User: How does a nanobody grip a largely helical surface where greasy side chains lie among charged and polar ones? My target is a tetratricopeptide repeat protein from Bacteroides stercoris.

Target: MKWFILSFIGVLLWSCQGKTSSGTDGDEQVSVPDTVLAYKYKESGKKKSANGNQHGAIDDYTKAICFNPNYDTAYHNRGVVKAAIGDYNGAISDYNKAIEIIRKYVFRRTWI

Starting nanobody: QVQLQESGGGLEQPGGSLRLSCATSGVLSGIVAIGWYRQAPGKQRELVATFILGRATAYADFVEGRFTISRDNAKNTVYLQMNGLRPEDTAVYYCHAALVLPRTGGHTDYWGQGTQVTVSS

Computed backbone of the complex, before any changes:
Amino acid sequence: MKWFILSFIGVLLWSCQGKTSSGTDGDEQVSVPDTVLAYKYKESGKKKSANGNQHGAIDDYTKAICFNPNYDTAYHNRGVVKAAIGDYNGAISDYNKAIEIIRKYVFRRTWI
Amino acid sequence: QVQLQESGGGLEQPGGSLRLSCATSGVLSGIVAIGWYRQAPGKQRELVATFILGRATAYADFVEGRFTISRDNAKNTVYLQMNGLRPEDTAVYYCHAALVLPRTGGHTDYWGQGTQVTVSS
């Protein structure tokens, strides 16, 4: 049964390519980052990489980034796996994005 | 928890040199940046130099090539070599680590107690 209100609403600062934060198998839209789901995918990607499933790891890290676009360690980890499979341009792009996120963070750490 | 212990501060003449050390201990997994901040009297704490993701570096513009961050991974120690010291470098220097929280992907900060650097005018 369709839940149009839940599927469309609230929702819409941005969405991840048909992926959902609710964990449904459907095409729910997510309007804000879902850090819990992003963490779940990052951890799943780590396990797949450790088991030699490098393309599966890249897919999971991509989902993690989609749910949390500021997830610096997910970008970094995806870059490592891309380098391992010979996608060096993709790896450099991911490393640079991770560095950019962290650089912005460390320059904002000011206290009086 | 991460513990950070600074040392190597002191009094120097203009143009002099100091080397600051930061010994790190505790749970070091999740560190995405480690380096140095400073706070002069009446001013905000500001970045001096940091490592990012273990190798990339960032320096504040005021460093002007005078300071160099380095590390010894076997000793879990980060260094700041400070050359060409100026009276304006007088501040408390803090070791800092930024960590990614595993469950949220957010960041948290750990700070040392600070070491005083004084450059005479």

Model: It has to cover the hydrophobic groups without leaving buried polar ones unpaired. Every structure and binding outcome here is computed rather than measured. Numbering is sequential along each chain, not an antibody scheme.

Initially, the binder's CDR2 lies against target Ile99, Ile102, Val106 and Phe107, its CDR3 reaches target Tyr39, Asp72, Tyr105 and Arg109, and its framework meets target Trp111. Each step mutates the template, meaning the best binder so far.

User: Val32→Asn would impair recognition of the target. True?

Model: Not true; predicted recognition stays steady, and the template stands. In CDR1, valine rests against target Ile102. Asparagine keeps that contact and adds a hydrogen bond to target Asp72, while CDR3 contacts shift. The cost of stripping water from the amide may cancel the gain.

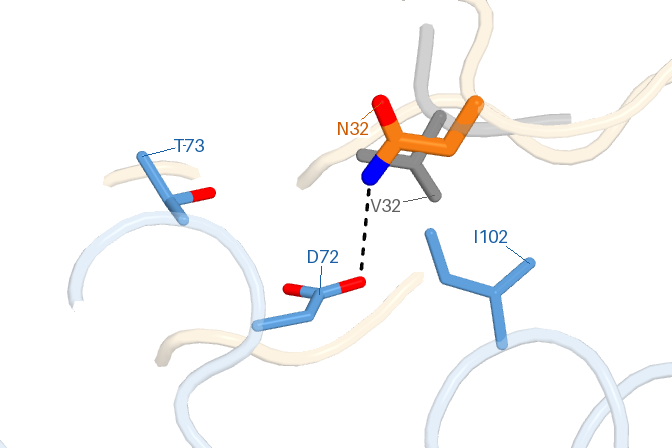
Val32→Asn near target Asp72, Thr73 and Ile102, with the old side chain gray, the new one orange and target residues blue. In every panel, a dashed line is a polar contact in that particular model; the text goes by what most predictions agree on, which may be fewer bonds.

User: Does Thr104→Asn weaken the interaction?

Model: No, the modelled interaction is essentially unaffected, so threonine stays. This CDR3 residue only grazes target Thr35 and Asn68. Asparagine also brushes target Tyr39, probably too lightly to matter.

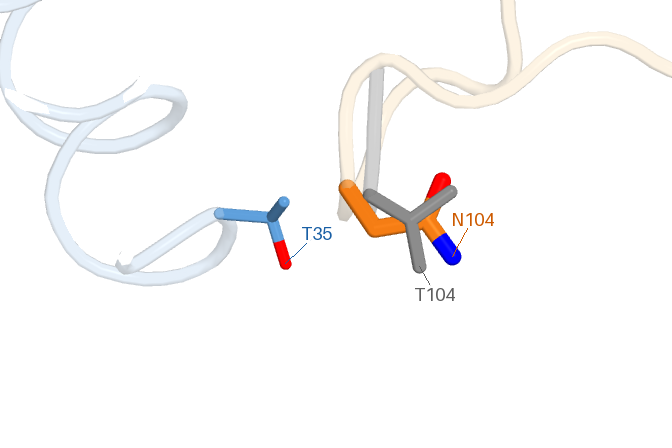
Thr104→Asn beside target Thr35.

User: Can I order Arg55→Leu with Pro102→Asp without worrying about losing binding?

Model: Yes, binding is predicted to improve, and both enter the template. In CDR2, Arg55 has no lasting partner, whereas leucine settles against target Tyr95 and Ile99. In CDR3, Asp102 keeps proline's contact with target Tyr39, adding a salt bridge to target Lys42 and a backbone hydrogen bond with target Tyr71. Binder Arg103 also reaches target Tyr39. Hydrophobic burial and charge pairing could each help, but their contributions cannot be separated.

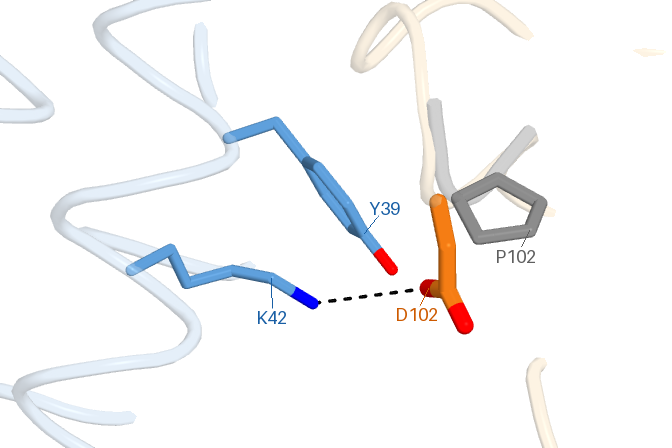
Pro102→Asp with target Tyr39 and Lys42.

User: Does Ala33→Leu leave binding unchanged?

Model: No, predicted binding falls sharply, so alanine stays. This CDR1 alanine just skims target Ile102 and Val106; leucine presses on both and on target Tyr105. Meanwhile, binder Val32 loses target Ile102, and binder Asp102 loses its salt bridge and backbone hydrogen bond. The extra bulk seems to displace other parts of the interface.

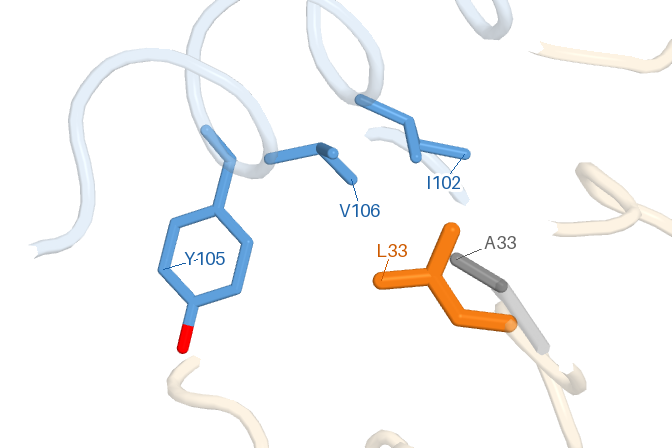
Ala33→Leu with target Ile102, Tyr105 and Val106.

User: Should Thr104→Asp go into the affinity-maturation round?

Model: Optional; computed binding seems unaffected, and the template keeps threonine. Aspartate is just as peripheral, brushing target Thr35 and Tyr39. Elsewhere, binder Gln44 gains contact with target Trp111, while binder Asp102 loses its backbone bond with target Tyr71.

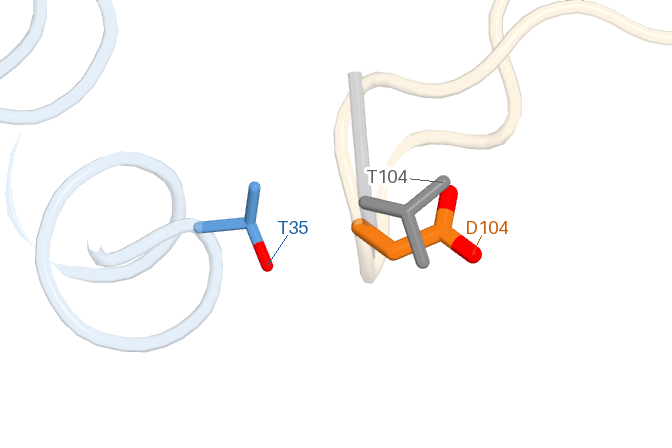
Thr104→Asp beside target Thr35.

User: What happens to binding with Thr50→Leu and Leu53→Val together?

Model: It is predicted to drop steeply, so neither is kept. In the template's CDR2, Thr50 touches target Val106, and Leu53 lies against target His76, Ala98 and Ile102. The variant has no reliably modelled arrangement on the target, so contacts cannot explain the loss or assign it to either mutation.

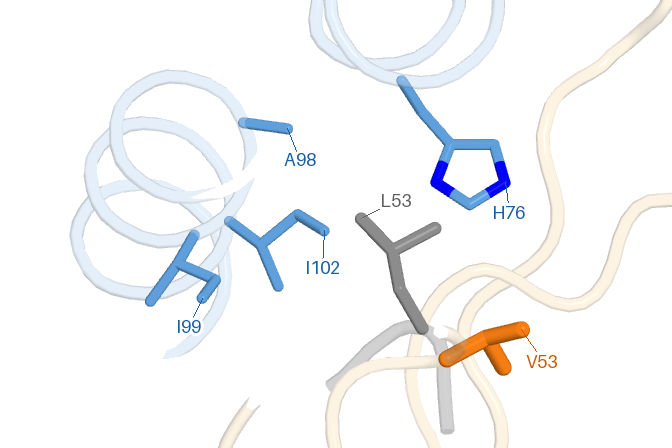
Leu53→Val with target His76, Ala98, Ile99 and Ile102.

User: Asp109→Tyr would impair recognition. True?

Model: True, predicted recognition is severely impaired, and aspartate stays. This CDR3 residue hydrogen-bonds to target Tyr105 and forms a salt bridge with target Arg109. Swapping its carboxylate for a large neutral ring plausibly breaks that arrangement, though the variant's placement is too uncertain to tell.

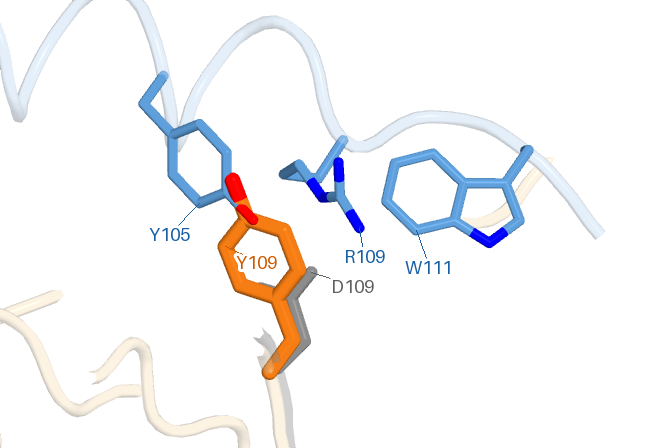
Asp109→Tyr, laid onto the template's pose, with target Tyr105, Arg109 and Trp111.

User: Does Gly54→Asp weaken the interaction?

Model: No, the modelled interaction tightens, and Asp54 joins the template. Glycine makes no persistent contact from this CDR2 position, while aspartate hydrogen-bonds to target His76. A carboxylate suits a histidine donor, which apparently outweighs binder Leu53 losing touch with target Ala98.

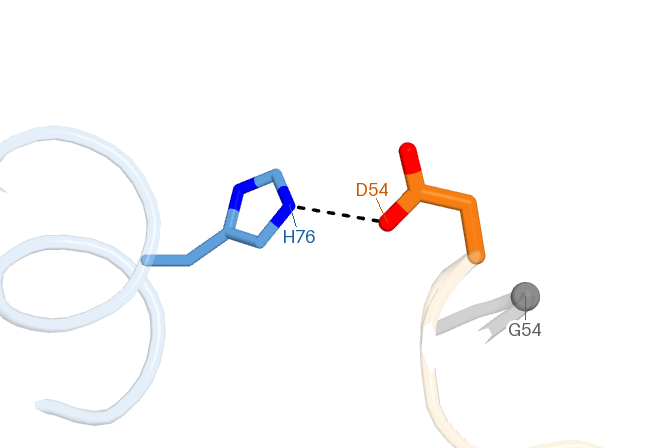
Gly54→Asp beside target His76.

User: Can I order Thr50→Leu alone without risking binding?

Model: No, binding is expected to drop, so Thr50 stays. Both side chains touch target Val106, but with leucine, binder Ala58 loses target Phe107. Binder Tyr37 and Asp109 gain packing against target Thr110 and Arg109, respectively, apparently without compensating. Leucine may be too large here, and may account for part of the earlier double mutant's decline.

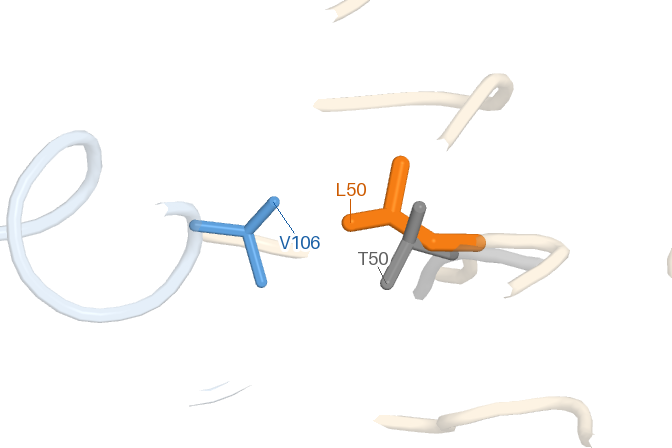
Thr50→Leu beside target Val106.

User: Does Leu53→Trp leave binding unchanged?

Model: No, computed binding goes down, and leucine remains. Leucine spans target His76 and Ile102, whereas tryptophan keeps only the histidine. Binder His107 picks up target Ile102, but binder Asp54 loses its hydrogen bond to target His76. The broad ring probably disturbs the local fit.

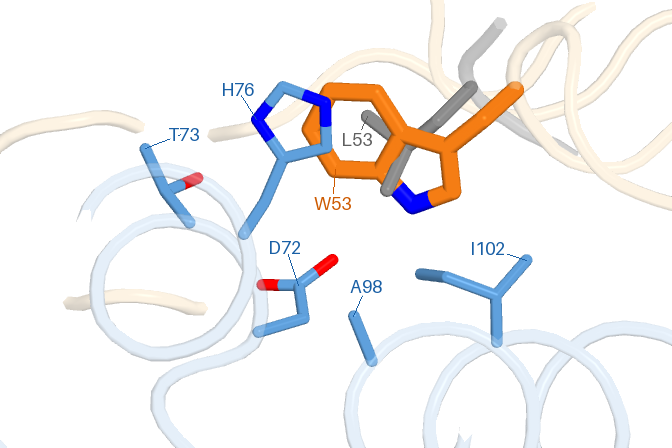
Leu53→Trp with target Asp72, Thr73, His76, Ala98 and Ile102.

User: Should Ala58→Glu go into the affinity-maturation round?

Model: Optional; predicted binding seems unaffected, so the template stands. This CDR2 position trades alanine's contact with target Phe107 for a salt bridge to target Arg103, while binder Thr50 loses target Val106. The charge pair may merely repay the lost packing.

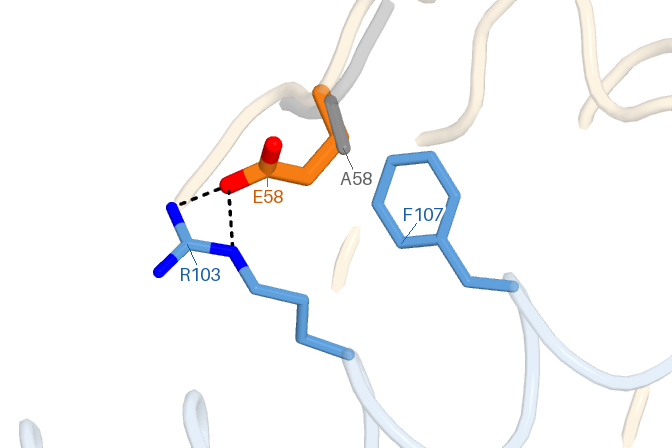
Ala58→Glu with target Arg103 and Phe107.

User: What happens to binding in the Leu99→Thr variant?

Model: It is predicted to stay put, and leucine is retained. Neither side chain consistently engages the target from this CDR3 position, which probably explains the indifference.

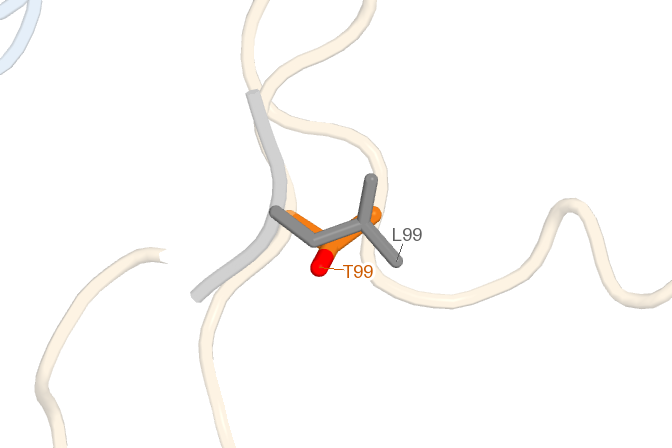
Leu99→Thr, with no target residue close enough to be drawn.

User: Ala98→His would impair recognition. True?

Model: True, modelled recognition suffers greatly, so alanine stays. Both residues meet target Tyr105 from CDR3. With histidine, however, binder His107 loses its hydrogen bond to target Asp72, and target Arg109 loses both its packing with binder Tyr37 and its salt bridge to binder Asp109. The ring seems to crowd a space suited to a methyl group.

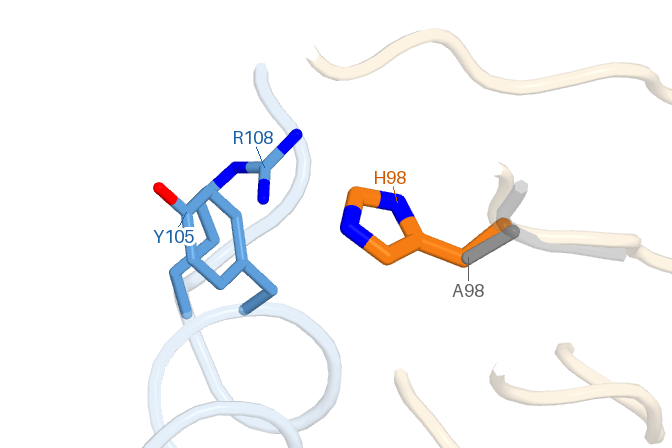
Ala98→His with target Tyr105 and Arg108.

User: Does Val100→Ser weaken the interaction?

Model: No, the predicted interaction tightens, and Ser100 enters the template. Valine leans on target Tyr71, whereas serine hydrogen-bonds to target Asp72. So close to a carboxylate, a small hydroxyl probably serves CDR3 better than a branched hydrocarbon.

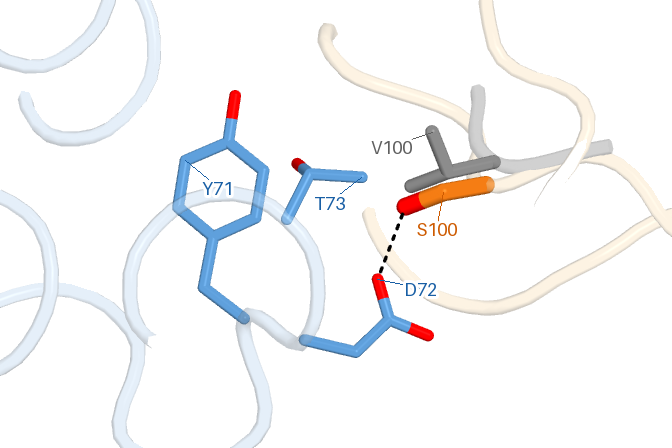
Val100→Ser with target Tyr71, Asp72 and Thr73.

User: Can I order Asp109→Glu without losing binding?

Model: Yes, binding is expected to hold steady, though the template keeps aspartate. Glutamate preserves the hydrogen bond to target Tyr105 and the salt bridge to target Arg109, suggesting that the carboxylate matters more than its reach. Other CDR3 contacts rearrange: binder Leu101 gains target Tyr71, while binder Ser100 and Asp102 lose their links to target Asp72 and Lys42, respectively.

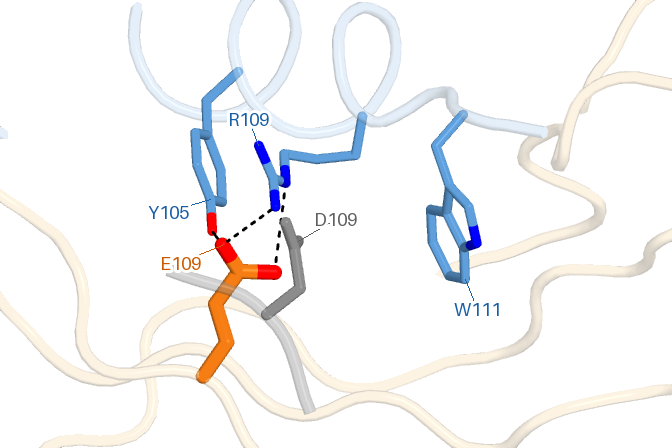
Asp109→Glu with target Tyr105, Arg109 and Trp111.

User: Does Arg103→Tyr in the binder leave binding unchanged?

Model: Yes, computed binding is about the same, so arginine stays. Either CDR3 residue touches target Tyr39 and makes a backbone hydrogen bond with target Thr35, which may explain the tolerance. Tyrosine also reaches target Val36, without evident benefit.

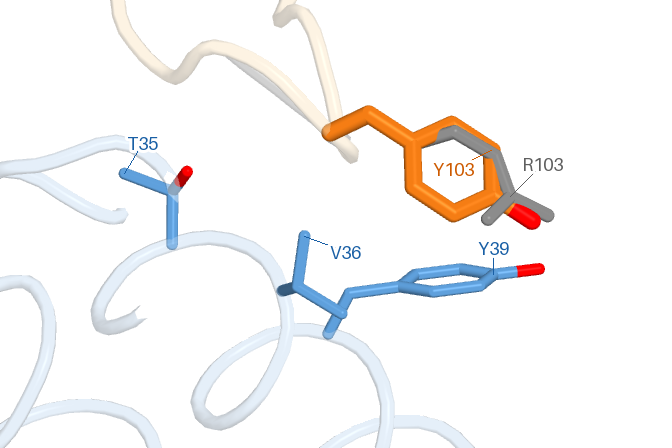
Arg103→Tyr with target Thr35, Val36 and Tyr39.

User: Which design comes out best?

Model: The template carrying Gly54→Asp, Arg55→Leu, Val100→Ser and Pro102→Asp. It is predicted to bind far better than the starting nanobody, with a confidently modelled interface.

Final nanobody: QVQLQESGGGLEQPGGSLRLSCATSGVLSGIVAIGWYRQAPGKQRELVATFILDLATAYADFVEGRFTISRDNAKNTVYLQMNGLRPEDTAVYYCHAALSLDRTGGHTDYWGQGTQVTVSS

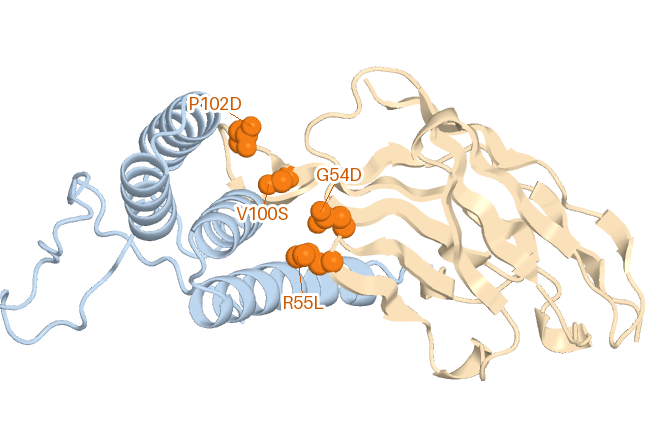
The whole final complex, with the target pale blue, the binder pale orange and side chains that differ from the start as orange spheres.

User: What does this target want from a binder?

Model: The predictions favor aliphatic side chains at binder positions 52, 53 and 55, covering target Tyr95, Ile99 and Ile102, alongside framework contacts with target Val106, Phe107 and Trp111. Around that patch they favor matched polar groups: binder Asp54 for target His76, binder Ser100 and His107 for target Asp72, and a carboxylate at binder position 109 for target Tyr105 and Arg109. Binder Asp102 complements target Lys42, though its benefit appears only jointly with binder Leu55.

Binder positions 32, 58, 99, 103 and 104 tolerate the substitutions tried without predicted gain. The predictions argue mainly against added bulk within the interface: keep binder Ala33 and Ala98 small, and avoid leucine at binder position 50, tryptophan at 53 and tyrosine at 109.